# Reading a minibinder's interface with RimM

The target, ribosome maturation factor RimM from Dehalococcoides mccartyi: MTQEEEYILIGKVLGVWGINGGLKIEVLTDFPERFDAGNELLIGRAPYTISQTSWQKAQVIVHLSEITGIDAAEELSGAQVEIPAAALKKLPKGVYYDFQLIGLEVTDLSGNRIGQIKEILHMPSNDIYVSSYGAKEALIPAVKDVVKEINLQKGQVIIDPIPGLLD

The starting minibinder, 71 residues long: RRREYRNNKGRDKDYASIISDSPEEELENLIFVEALRLAAQIAKERGITDLDEIAEILAEIFEMLMEMARQ

A model of the two together, with the target as the first chain:
């Protein structure tokens, strides 16, 4: 087991921002509070503490307590920004982290195998679970009428397929 | 305001998925499912296999159908 299996990606350092060693970060999280001042991040697998945060649309600027100048900040350019999986909070019913869903087996109501979730497309209004079985892909809308059960302990998703969606 | 399109291709990202289950969203969900069926059909007819392209087609169809459903 590697350290990377215990960490969740929340961003990527795009470069240095400003003369005080701020970092401009591409945001790869649905939880902007991950970047609140006072929080600890892993950048290049080393721990850093956020002293200040500001937002630019889909990007965030953070200053780190441990970094006071441009040269030190530049060392972090291109690095992955992560948090430990153990830091993740339990989600409400009906809400799942993507990493919980990827790899689940998809079956229909009769138990026929549709495939395994390999990717999730987050559309503005609804999500799509992309399931694969060999060369075949199925696009499964994440709505109650289609997704009937998600059982994380059994690693299974049960769907009621709508005609035309499982070609 | 809804969030922009994104995917988790490659590394596990800190995204979350919600199963849509609201009676107020029932019509919108039906329109989304129909838009997805149409986008999948168009992708098949045009030989499109890239998921980002299919998502773009879906988004266009969904917005068109939502506009038609508004008075």
């Amino acid at each position: 087991m590697t350290q990377e299996e215990e960490y969740i990606l929340i961003g990527k350092v795009l470069g240095v921002w400003g003369i005080n060693g701020g970092l401009k970060i591409e945001v790869l999280t649905d939880f902007p509070e991950r970047f609140d001042a006072g929080n600890e991040l892993l950048i290049g697998r080393a721990p850093y503490t956020i002293s200040q945060t500001s937002w630019q649309k889909a990007q965030v600027i953070v200053h780190l307590s441990e970094i006071t100048g441009i040269d030190a900040a530049e060392e972090l350019s291109g690095a992955q920004v992560e948090i430990p999986a153990a830091a993740l909070k339990k989600l409400p019913k009906g809400v799942y982290y993507d990493f919980q869903l990827i790899g689940l087996e998809v079956t229909d109501l009769s138990g026929n195998r549709i495939g395994q979730i390999k990717e999730i497309l987050h559309m503005p209004s609804n999500d799509i679970y992309v399931s694969s079985y060999g060369a075949k892909e199925a696009l499964i809308p994440a709505v109650k009428d289609v997704v009937k059960e998600i059982n994380l302990q059994k690693g299974q998703v049960i769907i009621d397929p709508i005609p035309g969606l499982l070609d | 305001r809804r969030r922009e399109y994104r995917n988790n291709k490659g590394r596990d990202k800190d995204y979350a998925s919600i199963i849509s289950d609201s009676p107020e969203e029932e019509l919108e969900n039906l329109i989304f499912v129909e838009a997805l069926r149409l986008a999948a059909q168009i992708a098949k007819e045009r030989g499109i296999t890239d998921l980002d392209e299919i998502a773009e087609i879906l988004a266009e169809i969904f917005e068109m159908l939502m506009e038609m459903a508004r008075q």

The binder lays a short strand beside RimM's His122, runs a long loop past the target's Phe31, Tyr96 and Val143, and rests two helices against a largely nonpolar patch around target Met123 and Ile128. All structures and outcomes here are computed predictions, with nothing measured in a laboratory. Each variant carries replacements in the binder and is compared with its parent, the best design so far.

## Glutamate in place of Asn7, methionine of Asp12, glutamine of Asp21, tryptophan of Arg37

Problem: Does this variant bind RimM more tightly than the parent?

Solution: No, far less tightly, by prediction. Glu7 lands near target Glu119, suggesting charge repulsion, and Gln21 largely leaves target Lys144. Met12 and Trp37 find new contacts, but the replacements' effects cannot be separated.

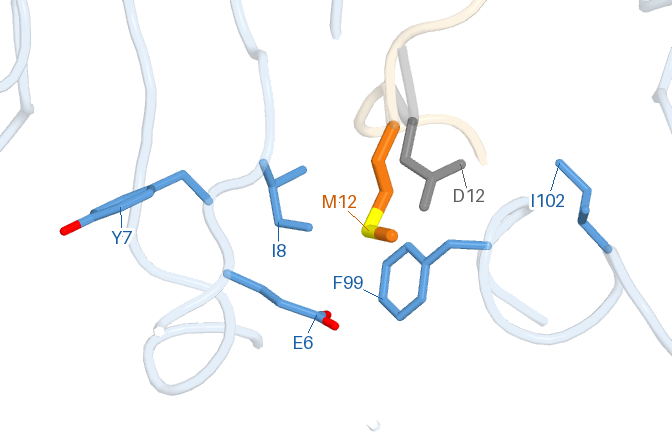
Methionine (orange) in place of Asp12 (gray), with target Ile8 and Phe99 (blue). Only one of the repeated predictions is pictured each time, with dashes for its possible hydrogen bonds; the discussion ignores those that don't recur across predictions.

## Leucine in place of Tyr5

Problem: What would you expect this to do to binding?

Solution: Probably nothing. Tyrosine rests against target Leu121 and Met123, whereas leucine only grazes them, so that packing seems dispensable.

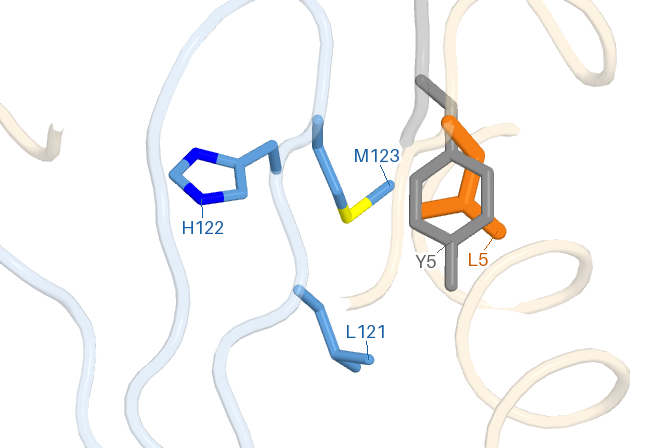
Leucine in place of Tyr5, with target Leu121, His122 and Met123.

## Phenylalanine in place of Arg2, histidine of Phe32

Problem: Is it true that binding would be unaffected?

Solution: No, predicted binding drops sharply. His32 makes hydrogen bonds but loses phenylalanine's packing against target Met123 and Pro141. That patch plausibly prefers a nonpolar ring, although Phe2, newly against target Leu121 and Met123, may share the blame.

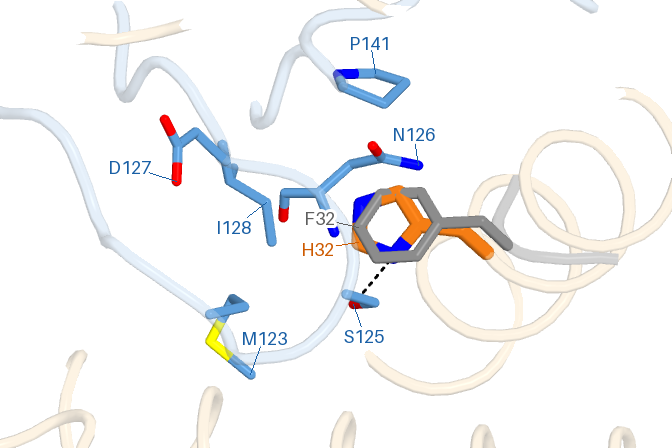
Histidine in place of Phe32, with target Met123, Ser125 and Pro141.

## Arginine in place of Asn7, asparagine of Asp12

Problem: What happens to binding with this pair?

Solution: It is predicted to improve slightly, and this variant becomes the parent. Where Asn7 hardly reaches the target, Arg7 lies against its Leu121 and forms a salt bridge with its Glu119. Asn12 keeps the backbone hydrogen bond to target Leu9. Charge pairing is a plausible explanation, though neither replacement is tested alone.

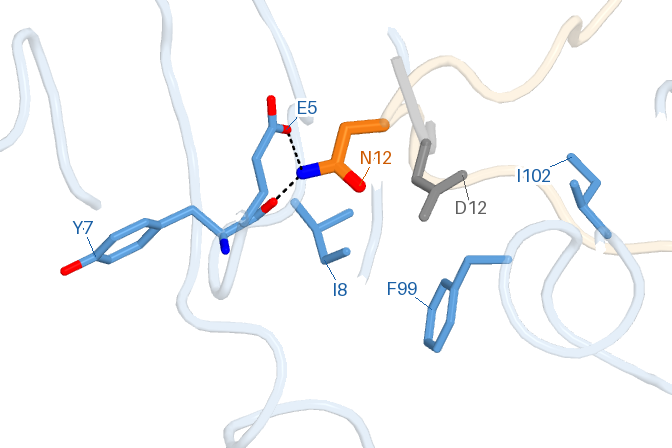
Asparagine in place of Asp12, with target Ile8 and Phe99.

## Leucine in place of Tyr15, alanine of Phe32

Problem: Does this variant hold RimM more tightly than its parent?

Solution: No, less tightly, as modelled. Leu15 keeps most of tyrosine's contacts, but Ala32 loses target Met123, Ile128 and Pro141, making the missing Phe32 ring the likelier cause.

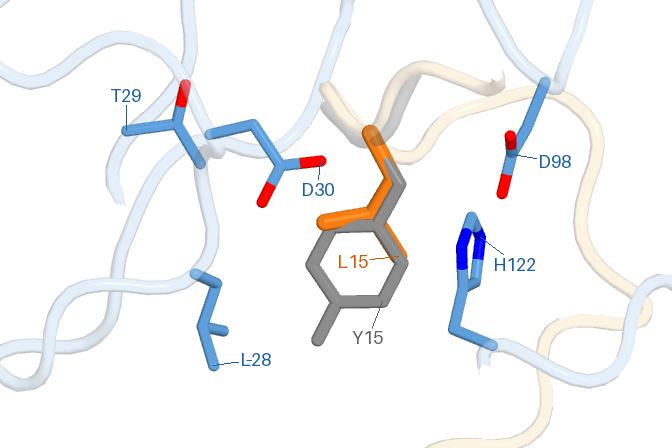
Leucine in place of Tyr15, with target Asp30, Asp98 and His122.

## Alanine in place of Arg2, lysine of Asp14, isoleucine of Ser17, tyrosine of Ile18

Problem: What effect on binding, if any, would you expect?

Solution: Much weaker binding is predicted. Lys14 forfeits aspartate's hydrogen bonds and its salt bridge to target Arg34. Ile17 adds packing but lacks the hydroxyl that bonds to target Asp127 and Tyr129. Either polar loss could be costly.

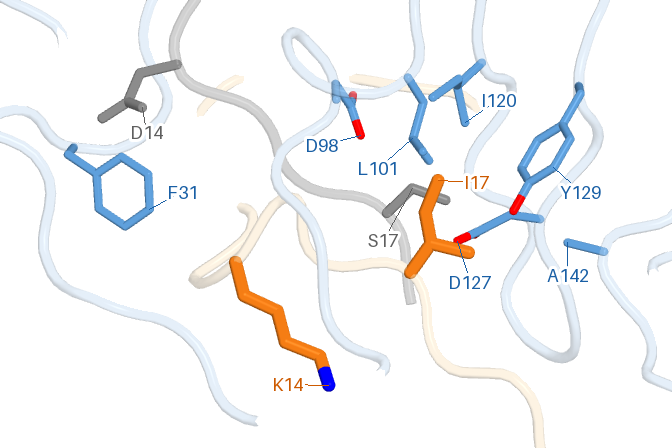
Isoleucine in place of Ser17 and lysine of Asp14, with target Phe31, Asp127 and Tyr129.

## Tyrosine in place of Ile18, valine of Ile19, arginine of Lys44, leucine of Ala59

Problem: Is it true that these replacements leave binding unchanged?

Solution: No, predicted binding rises, and all four carry forward. Leu59 reaches target Met123 and Pro124, and Arg44 meets target Asp167, where their predecessors scarcely touch. Tyr18 stays against target Val95, while Val19 sheds several contacts. Longer reach from the helices may help, but no single replacement can be credited.

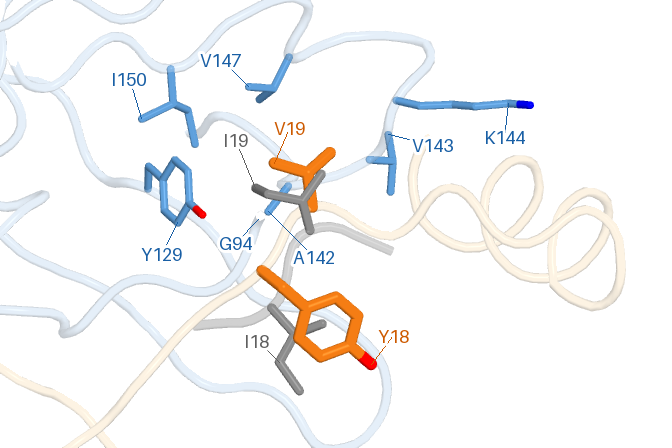
Valine in place of Ile19 and tyrosine of Ile18, with target Gly94, Val143 and Val147.

## Glycine in place of Lys13, isoleucine of Arg37

Problem: What happens to binding if we make these replacements?

Solution: Predicted binding weakens. Gly13 gains a backbone hydrogen bond to target Leu9, and Ile37 touches target Gly164 just as arginine does, so the local contacts do not explain the decline.

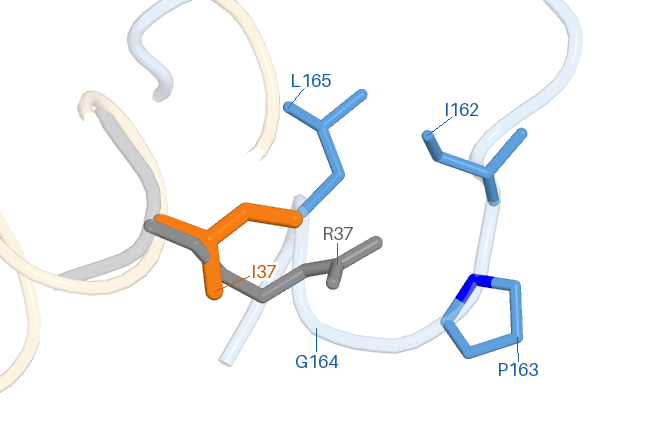
Isoleucine in place of Arg37, with target Pro163, Gly164 and Leu165.

## Asparagine in place of Gly10, arginine of Lys13, valine of Ala16, isoleucine of Leu51

Problem: Does this variant bind more tightly than the parent?

Solution: No, about as tightly in the prediction, so the parent stays. Val16 adds target Leu91, Val95, Tyr96 and Tyr97 to alanine's contacts, while Ile51 trades target Val130 for Leu121. Extra packing need not mean a better design.

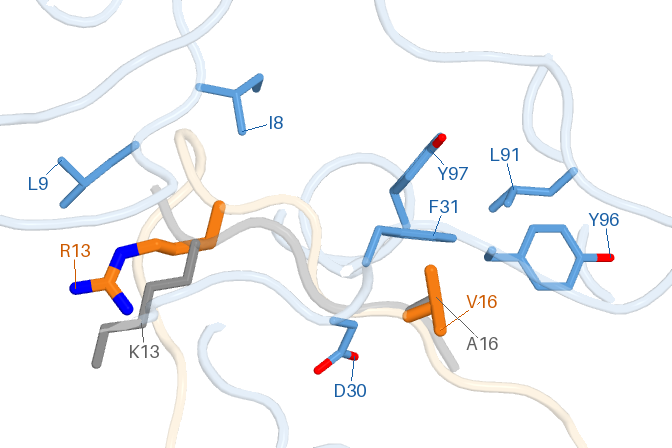
Valine in place of Ala16 and arginine of Lys13, with target Leu9, Phe31 and Tyr97.

## Phenylalanine in place of Tyr18

Problem: What would you expect removing this hydroxyl to do?

Solution: It is expected to weaken binding. Both rings lie against target Val95, leaving the hydroxyl's value unexplained. The effect may be indirect, since binder Asp14 loses backbone hydrogen bonds to target Leu28 and Thr29.

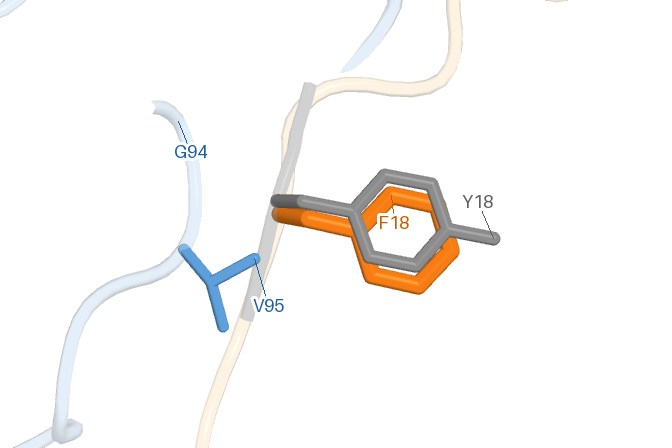
Phenylalanine in place of Tyr18, with target Gly94 and Val95.

## Glutamine in place of Tyr5, phenylalanine of Leu51

Problem: Is it true that this pair makes no difference?

Solution: No, computed binding drops. Gln5 still touches target Met123, and Phe51 adds target Glu137 and Leu139, but binder Leu59 loses its Met123 contact. The bulkier ring may shift the second helix.

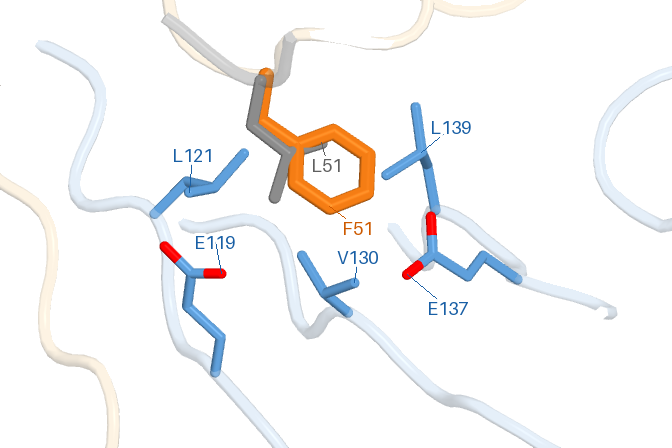
Phenylalanine in place of Leu51, with target Val130, Glu137 and Leu139.

## Leucine in place of Asp14, isoleucine of Arg37

Problem: What happens to binding here?

Solution: It is predicted to weaken. Leu14 finds nonpolar neighbours but cannot make aspartate's side-chain bonds to target Thr29 and Arg34. That loss may matter, though Ile37 also appears in an earlier variant that falls behind.

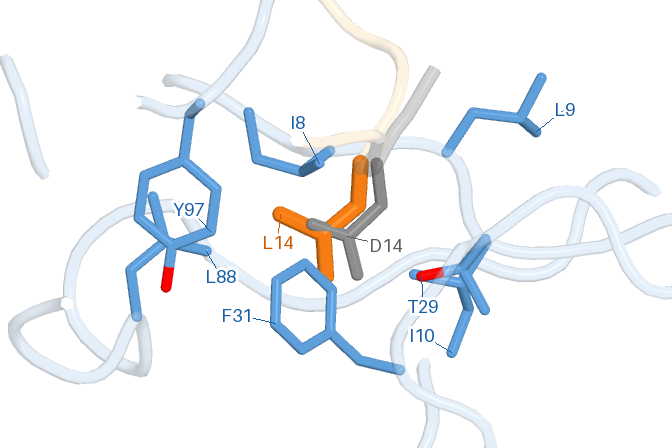
Leucine in place of Asp14, with target Ile10, Thr29 and Phe31.

## Tryptophan in place of Asp21

Problem: Does the tryptophan variant bind more tightly?

Solution: No, just as tightly, as modelled. Both side chains lean on target Lys144, a contact that seems to need no negative charge.

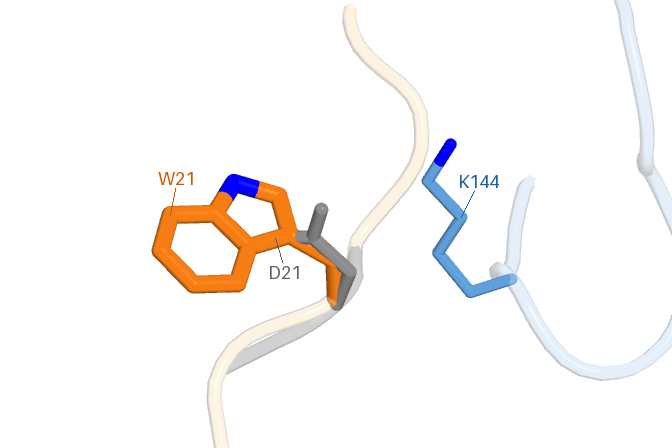
Tryptophan in place of Asp21, with target Lys144.

## Methionine in place of Asp14, lysine of Ala16, leucine of Ile54, valine of Ala55

Problem: How would you expect binding to respond, if at all?

Solution: It is predicted to weaken greatly. Met14 loses the salt bridge to target Arg34, and Lys16 brings a charged side chain against the target's nonpolar Phe31 and Val95. Both look likelier causes than Leu54 and Val55, which gain or keep packing.

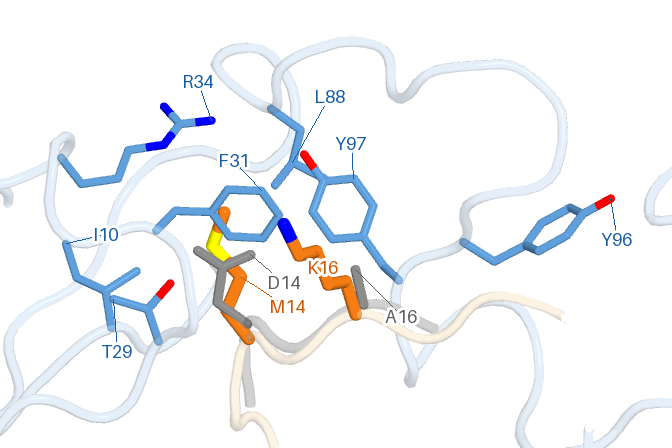
Methionine in place of Asp14 and lysine of Ala16, with target Thr29, Phe31 and Arg34.

## Lysine in place of Ala16, tyrosine of Asp21, glutamine of Glu28, serine of Arg37

Problem: Is it true that binding would stay as it is?

Solution: No, modelled binding falls. Lys16 again meets target Phe31 and Val95, and Ser37 loses target Gly164. Either could outweigh Gln28's new hydrogen bond to target Ser125.

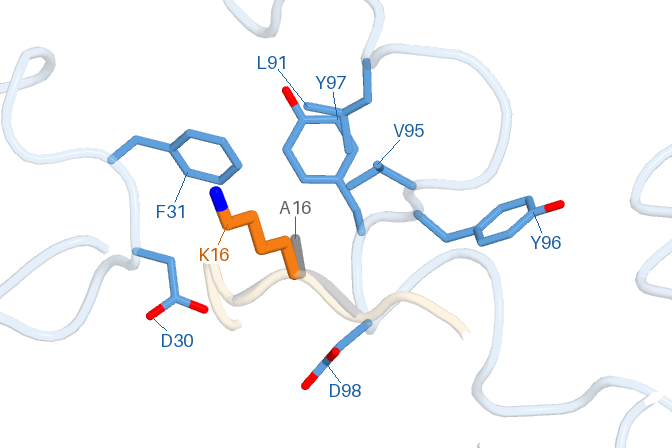
Lysine in place of Ala16, with target Asp30, Phe31 and Val95.

## Arginine in place of Phe62

Problem: What happens to binding if we go with arginine?

Solution: Nothing really; predicted binding is roughly unchanged. A hydrogen bond to target Ser125 replaces packing against it, apparently an even trade.

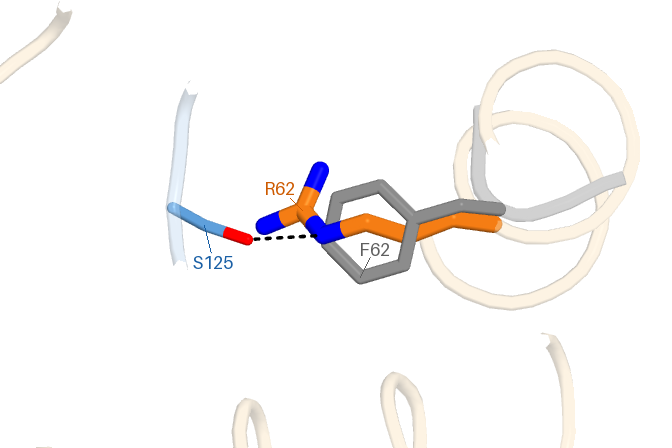
Arginine in place of Phe62, with target Ser125.

## Glycine in place of Arg11

Problem: Does the glycine variant bind more tightly than the parent?

Solution: Yes, more tightly by prediction, and it is kept. Arginine's contacts with target Phe99 and Ile102 mostly vanish, but binder Gly10 gains a backbone hydrogen bond to target Lys118. Glycine's flexibility may let the loop settle better. The new bond alone seems insufficient, since the Arg62 variant also makes it.

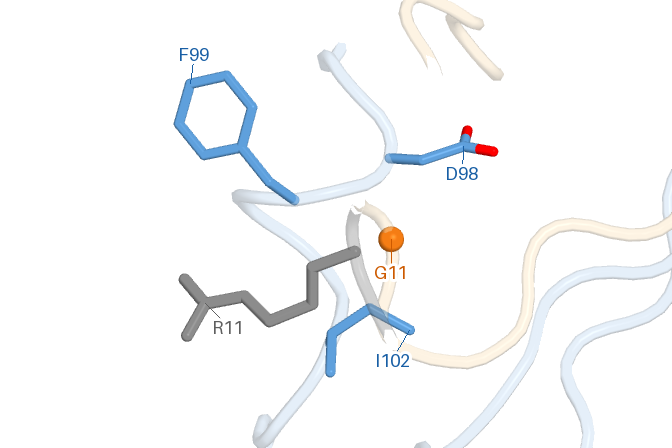
Glycine in place of Arg11, with target Asp98, Phe99 and Ile102.

## What RimM asks of a binder

The best design overall: RRREYRRNKGGNKDYASYVSDSPEEELENLIFVEALRLAAQIARERGITDLDEIAEILLEIFEMLMEMARQ

It carries Arg7, Gly11, Asn12, Tyr18, Val19, Arg44 and Leu59. Its interface is confidently modelled, and its predicted binding far exceeds that of the start.

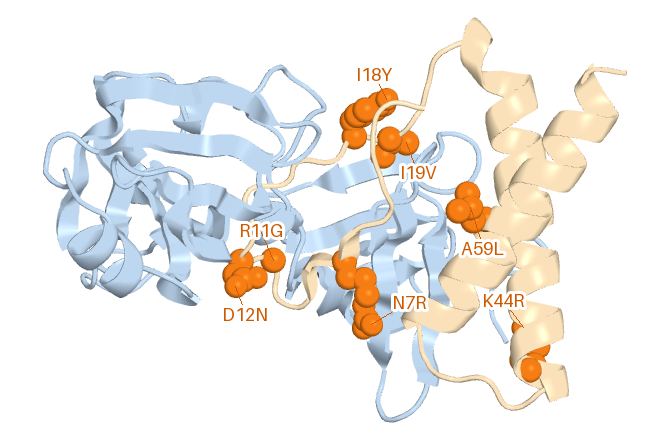
The final complex, with RimM pale blue, the binder pale orange and side chains that differ from the start as orange spheres.

The predictions favor a binder loop with polar anchors: aspartate at 14 for target Thr29 and Arg34, and serine at 17 for target Asp127 and Tyr129. They favor arginine at 7 opposite target Glu119, and nonpolar helix residues, notably Phe32 and Leu59, around target Met123. These preferences are inferred from combined replacements. Single replacements support glycine over arginine at 11 and tyrosine over phenylalanine at 18, and suggest some freedom at 5, 21 and 62.

The same predictions argue against an acid at binder position 7, lysine at 16, a bulky ring at 51, and giving up Asp14 or Phe32. Arg37 also seems worth keeping, since every variant lacking it falls behind, though always alongside other replacements.